Client: The target is a DUF4286 family protein, with this sequence: MARFIQMIQTNCKDKAREAEFNEWYNKVHLPDIMETPGFLGATRYEIVLPATGEAKFLAIYEIEADDLEAARKALSENMARKRAAGRFSDLVEIVPPSKAYREISSYRVTGGCRK

The starting minibinder is: SPEEKMKRDVRAQLNIILKYIYKELAAQGITKPTKENLRVKKAEVMYDVELHFSDKAIEYMKKLMEKVAKKAN

This is the structural model for those sequences.
Amino acid sequence: MARFIQMIQTNCKDKAREAEFNEWYNKVHLPDIMETPGFLGATRYEIVLPATGEAKFLAIYEIEADDLEAARKALSENMARKRAAGRFSDLVEIVPPSKAYREISSYRVTGGCRK
Amino acid sequence: SPEEKMKRDVRAQLNIILKYIYKELAAQGITKPTKENLRVKKAEVMYDVELHFSDKAIEYMKKLMEKVAKKAN
């Protein structure tokens, strides 16, 4: 078993409907993705300093798997089922690249009293 | 129609992908991409297609990409 992240960059195709896009993504799409075996969690981010050609949104998926390609294929199959069930938004624009990284180290700041 | 919307969505998404591919190759000094250059970059982006498009849309996008590869140097 190894741990990975997979990054996916997106825009909303219609800026006036961005709240709808984010609601769908956060409340429908992420939970549906998490039904995929090996997917542990997801965090979405909005770009802090916009630049020409950069996606506004980034999703980071946390994955635990022996075979990353098998986990990615399982996600693709799960998403095909969710789309057939009418659970997809027509607002999604995908901005490459999508990259995966294997975890090689982890460090967290130990939480003490903040005051 | 649903099919026409699917094809429009696929073409719009493919344009974004192709723009990225040619930009990345140009940054590497490759302004006249070969079929192999395109094959490698295409493999990198197919995962995005599988996440967001139906099987029919994926099949259609693959057909369009094959046409692009036929024009390669």
């Amino acid at each position: 078993m190894a741990r990975f992240i997979q990054m996916i960059q997106t825009n909303c195709k219609d800026k006036a409907r961005e709240a709808e896009f984010n609601e769908w993504y956060n409340k429908v799409h992420l939970p549906d993705i998490m039904e995929t075996p090996g997917f542990l969690g997801a965090t979405r981010y909005e770009i802090v300093l916009p630049a020409t050609g950069e996606a506004k949104f980034l999703a980071i998926y946390e994955i635990e798997a022996d075979d990353l390609e098998a986990a990615r294929k399982a996600l693709s199959e799960n998403m095909a089922r969710k789309r057939a069930a009418g659970r997809f938004s027509d607002l999604v624009e995908i901005v490459p690249p999508s990259k995966a990284y294997r975890e090689i180290s982890s460090y967290r700041v130990t939480g003490g009293c903040r005051k | 129609s649903p099919e026409e919307k699917m094809k429009r969505d696929v073409r719009a998404q493919l344009n974004i992908i192709l723009k990225y591919i040619y930009k990345e190759l140009a940054a590497q000094g490759i302004t006249k991409p070969t079929k192999e250059n395109l094959r490698v970059k295409k493999a990198e982006v197919m995962y995005d297609v599988e996440l967001h498009f139906s099987d029919k849309a994926i099949e259609y996008m693959k057909k369009l990409m094959e046409k692009v590869a036929k024009k390669a140097n």

Consultant: The structures and changes in binding described here are all predicted, not measured.

Client: The first round puts proline in place of the binder's Ala43, lysine in place of Tyr47 and phenylalanine in place of His52. What happens?

Consultant: Ala43 has no steady contact, Tyr47 rests against the target's Arg72, and His52 touches its Ile94 and makes a backbone hydrogen bond to Arg83. Predicted binding is stronger, and this becomes the template, the design later changes build on. Pro43 makes no lasting contact, Lys47 forms a salt bridge with target Glu69 despite nearby Arg72, and Phe52 nestles among Ile8, His29, Phe88, Val92 and Ile94. That largely hydrophobic patch plausibly suits phenylalanine, but no single change can take the credit.

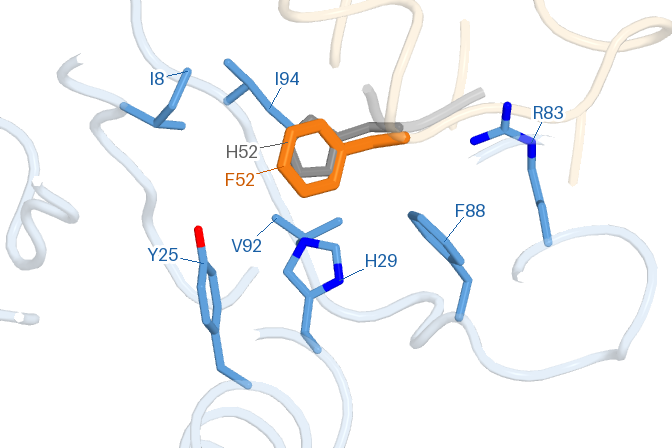
Phenylalanine (new, orange) in place of His52 (old, gray), with target residues in blue, including Ile8, Phe88 and Ile94. Each close-up shows one of several predicted models, with close polar atoms joined by dashes; the text counts only contacts that most of the models share.

Client: And glutamine in place of Asp48?

Consultant: Asp48 touches the target's Ile8 and Ser98 and forms a salt bridge with Arg72. Predicted affinity decreases, so the template stays. The binder shifts, and Gln48 lies against target Pro97 and Ser98, bonding to the latter's backbone. Losing the negative charge near Arg72 may be the cost.

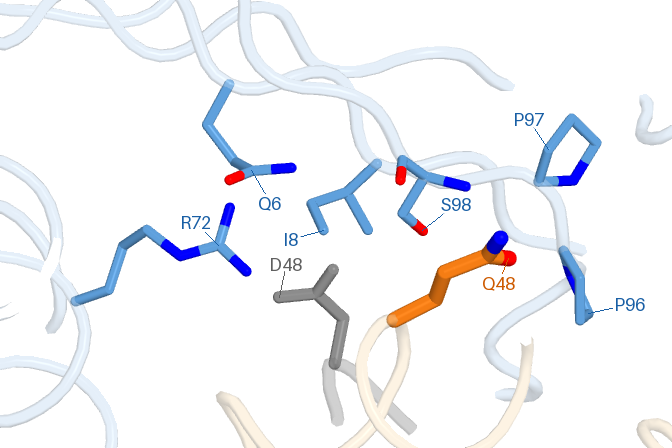
Glutamine in place of Asp48, with target Arg72, Pro97 and Ser98.

Client: What about tryptophan in place of Val45?

Consultant: Val45 sits against the target's Pro96. Predicted binding is much weaker, with no reliable placement of the binder. The double ring is probably too bulky here.

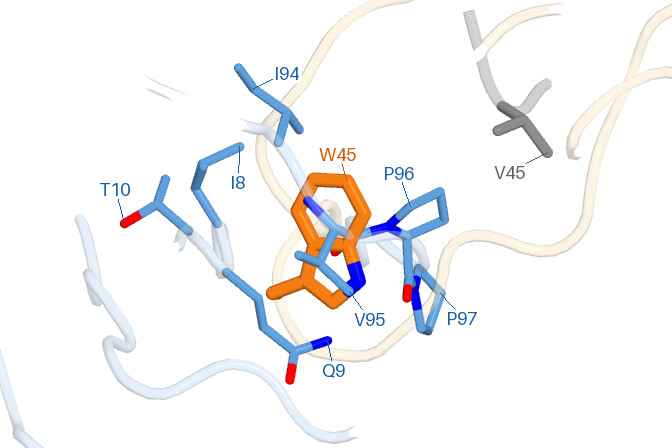
Tryptophan in place of Val45, overlaid on the template's pose near target Ile94 to Pro97.

Client: Tyrosine in place of Phe53?

Consultant: This loop residue bonds to the target's Arg83 through its backbone. Predicted affinity is much higher, and the variant becomes the template. Tyr53 leans on target Ile94 and hydrogen-bonds to the backbone of Val92, while binder Glu50 gains a bond to target Ser76. The added hydroxyl likely anchors the ring to the target's strand.

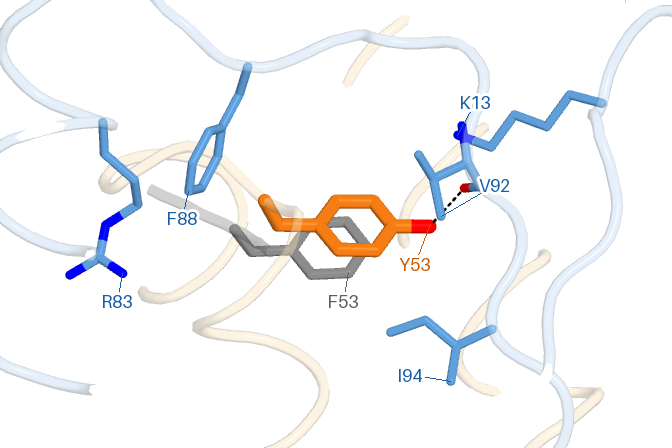
Tyrosine in place of Phe53, with target Arg83, Val92 and Ile94.

Client: How about glutamate in place of Asp9, asparagine in place of Ile17 and serine in place of Leu51?

Consultant: Asp9 forms a salt bridge with the target's Lys13, and Ile17 grazes Pro96. Leu51 contacts target Ile8, Leu75 and Met79, and its backbone bonds to His29. This is expected to be a much weaker binder. The pose shifts: Glu9 pairs with target Arg83, Asn17 still grazes Pro96, and Ser51 touches Leu75 and bonds to the backbones of Arg72 and Ser76. Lost hydrophobic contact could contribute, though this round cannot separate the causes.

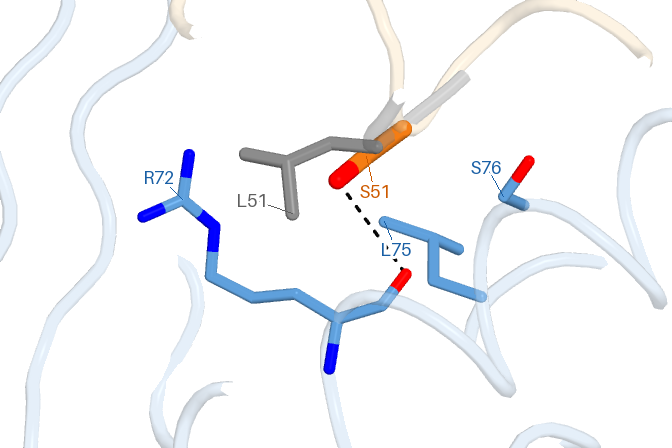
Serine in place of Leu51, with the old binder overlaid on the new pose beside target Arg72, Leu75 and Ser76.

Client: Phenylalanine in place of Ile16?

Consultant: Ile16, in the first helix, rests on the target's Glu93. Predicted affinity drops sharply, and the binder's position becomes uncertain. There may be too little room for a ring against this strand.

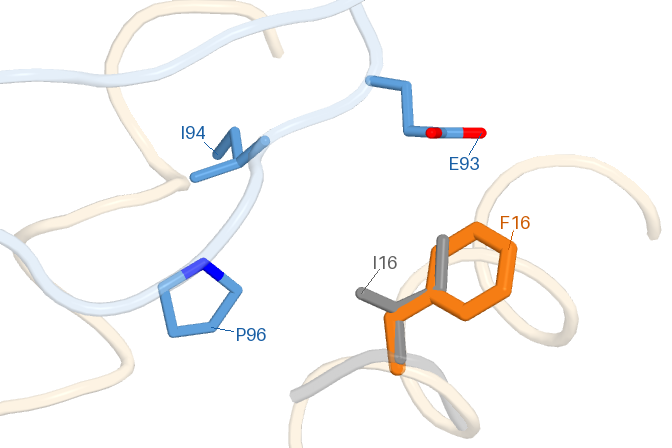
Phenylalanine in place of Ile16, overlaid on the template's pose near target Glu93, Ile94 and Pro96.

Client: What does glutamate in place of Asp9 do alone?

Consultant: Asp9 is the partner of the target's Lys13, and predicted binding is far weaker with this change. Again the pose shifts, Glu9 pairs with target Arg83, and binder Lys5 loses its salt bridge to target Asp90. The charge is unchanged, so length seems to matter. This change could by itself explain the earlier three-change loss.

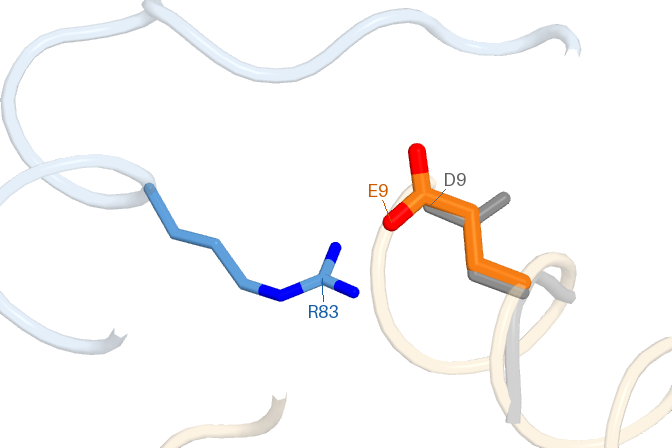
Glutamate in place of Asp9, with the old binder overlaid on the new pose beside target Arg83.

Client: And phenylalanine in place of Gln13?

Consultant: Gln13 touches the target's Ile94 and hydrogen-bonds to its backbone. Predicted affinity is much lower, and no dependable pose emerges. Phenylalanine adds bulk and cannot make that side-chain bond, which likely explains it.

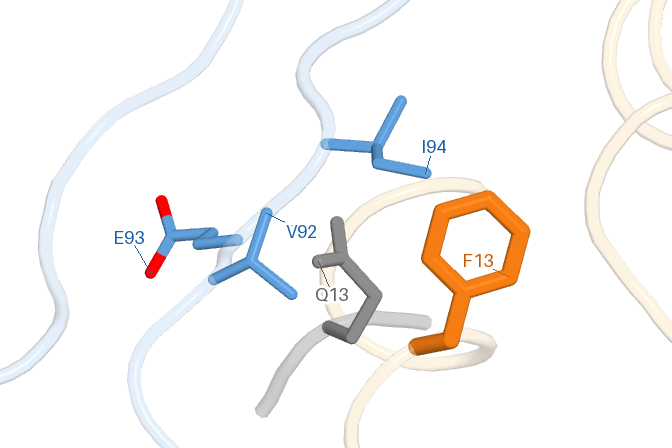
Phenylalanine in place of Gln13, with target Val92, Glu93 and Ile94.

Client: Phenylalanine in place of Met61?

Consultant: Met61, in the third helix, has no steady contact with the target. Predicted affinity increases, making this the template. Phe61 stays clear of the target too, so contacts don't explain the gain; firmer packing within the binder is one possibility.

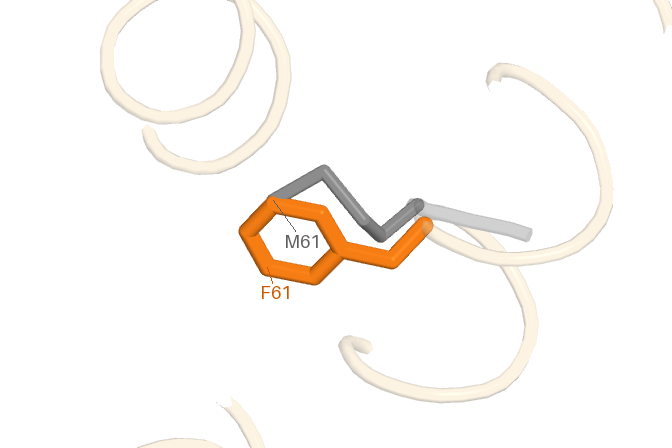
Phenylalanine in place of Met61, with no target residue close enough to show.

Client: What about glutamate in place of Lys32?

Consultant: Lys32 lies in a loop, without lasting target contact. The variant is expected to be a far weaker binder. Glu32 also stays off the target, and although binder Tyr53 gains a backbone bond to target Arg83, the contacts leave the loss unexplained.

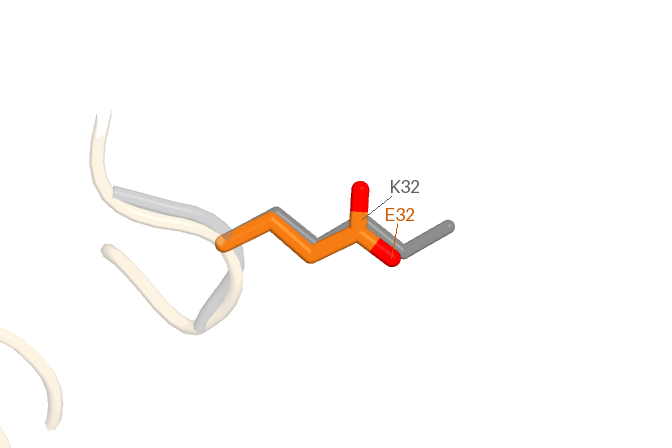
Glutamate in place of Lys32, with the old binder overlaid on the new pose and no target residue nearby.

Client: Methionine in place of Ile58?

Consultant: Ile58 lies against the target's Arg83. Predicted affinity decreases greatly. Met58 loses that contact, and binder Glu50 loses its bonds to target Ser76 and Arg83. Compact, branched isoleucine may help hold this edge of the interface together.

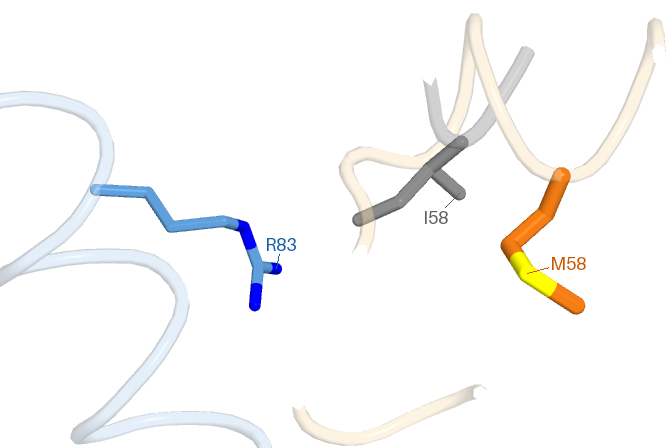
Methionine in place of Ile58, with target Arg83.

Client: Next, serine in place of Lys5, alanine in place of Tyr20 and phenylalanine in place of Ile58?

Consultant: Lys5 pairs with the target's Asp90, Tyr20 covers Pro96 and Pro97, and Ile58 meets Arg83. Predicted binding is much weaker. Ser5 and Phe58 make no steady contact, Ala20 reaches only Pro96, and binder Tyr53 lets go of target Val92 and Ile94. Any of these losses could matter.

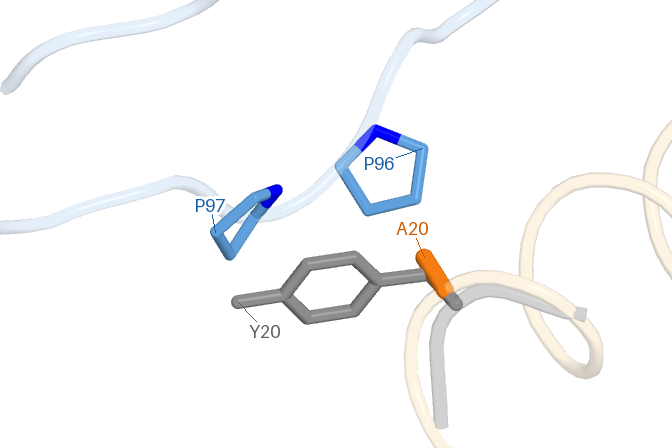
Alanine in place of Tyr20, with target Pro96 and Pro97.

Client: Glutamate in place of Tyr60?

Consultant: Tyr60 makes no regular contact with the target. Predicted affinity is about the same, and the template is kept. Glu60 is likewise uninvolved, which may explain the tolerance.

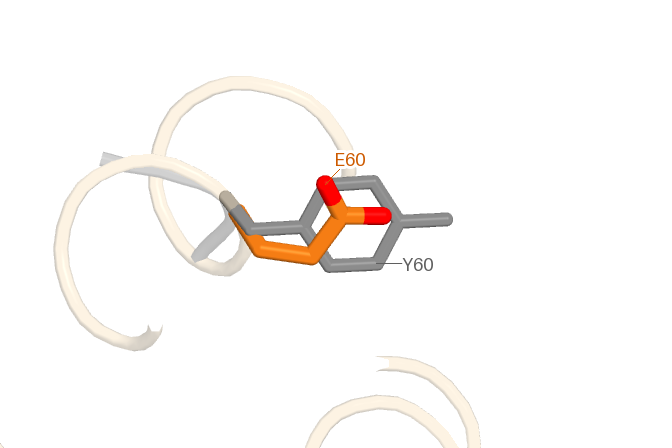
Glutamate in place of Tyr60, with no target residue within range.

Client: And phenylalanine in place of Leu51?

Consultant: Leu51 fits among the target's Ile8, Leu75 and Met79. Predicted affinity falls steeply, with no trustworthy pose. Both side chains are hydrophobic, so the ring's size or shape is the likely problem.

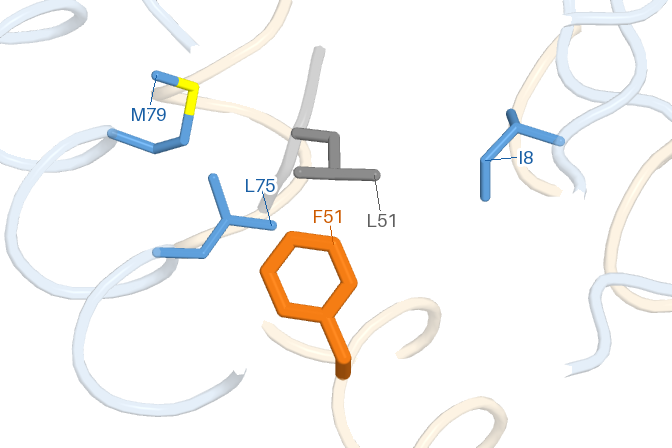
Phenylalanine in place of Leu51, overlaid on the template's pose among target Ile8, Leu75 and Met79.

Client: How about histidine in place of Lys5, methionine in place of Gln13 and glutamine in place of Glu50?

Consultant: Lys5 pairs with the target's Asp90, Gln13 bonds to the backbone of Ile94, and Glu50 bonds to Ser76 and, through its own backbone, Arg83. Predicted binding is far weaker, and the binder cannot be placed with confidence. Disturbing several polar links at once may be responsible, but their shares are unknown.

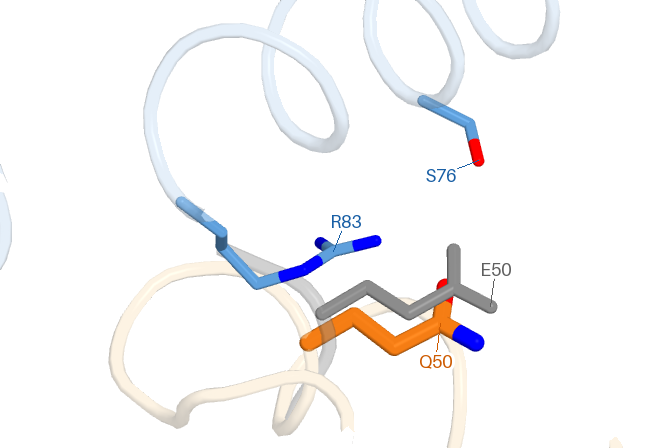
Glutamine in place of Glu50, overlaid on the template's pose near target Ser76 and Arg83.

Client: Tryptophan in place of Gln13, tyrosine in place of Val49 and lysine in place of Asp55?

Consultant: Gln13 holds the target's Ile94, Val49 only brushes it, and Asp55 forms a salt bridge with Arg83. Predicted affinity is much lower, again without a reliable pose. Two larger rings and a positive charge facing target Arg83 are all plausible causes.

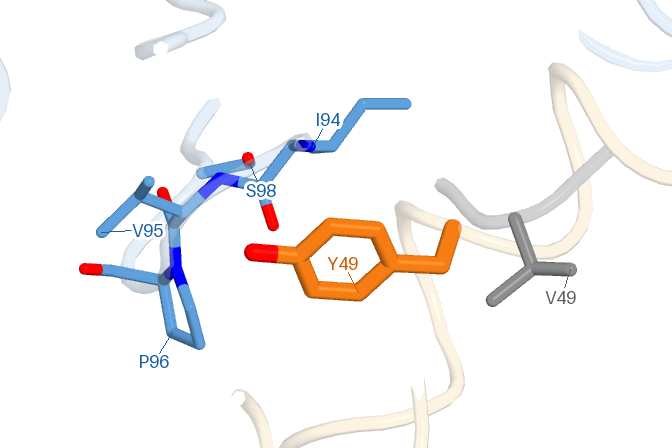
Tyrosine in place of Val49, with target Ile94, Val95, Pro96 and Ser98.

Client: Which design comes out best?

Consultant: The template carrying Pro43, Lys47, Phe52, Tyr53 and Phe61. It is expected to be a much stronger binder than the starting design, and its interface is confidently predicted.

Its sequence is: SPEEKMKRDVRAQLNIILKYIYKELAAQGITKPTKENLRVKKPEVMKDVELFYSDKAIEYFKKLMEKVAKKAN

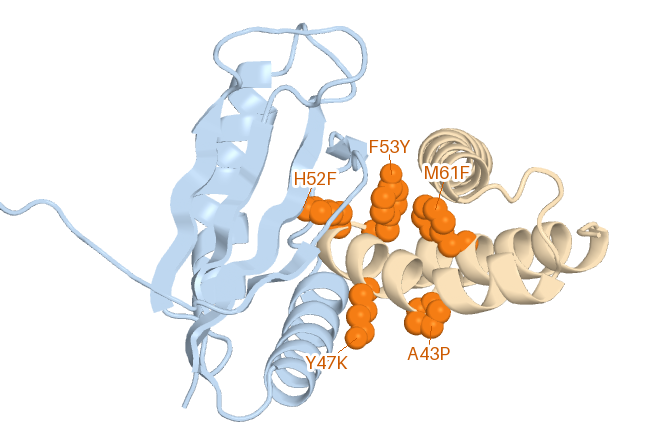
The final complex, with the target pale blue, the binder pale orange and the changed side chains as orange spheres.

Client: So what does this target want from a binder?

Consultant: The predictions favor a hydrophobic center: leucine at binder position 51 against target Ile8, Leu75 and Met79, and phenylalanine at 52 against Ile8, Val92 and Ile94, though Phe52 is never tested alone. Beside it, they favor side chains that hydrogen-bond to the target's backbone, tyrosine at 53 for Val92 and glutamine at 13 for Ile94.

Around the rim, they favor aspartate at 9 for target Lys13, aspartate at 48 near Ser98 and isoleucine at 58 against Arg83. The binder's Lys5, Tyr20, Lys47, Glu50 and Asp55 also make contacts, but their individual worth is untested.

They disfavor aromatic rings at binder positions 13, 16, 45 and 51, a longer acid at 9 and loss of charge at 48. Positions off the interface deserve care too, since the predictions prefer phenylalanine to methionine at 61 and lysine to glutamate at 32.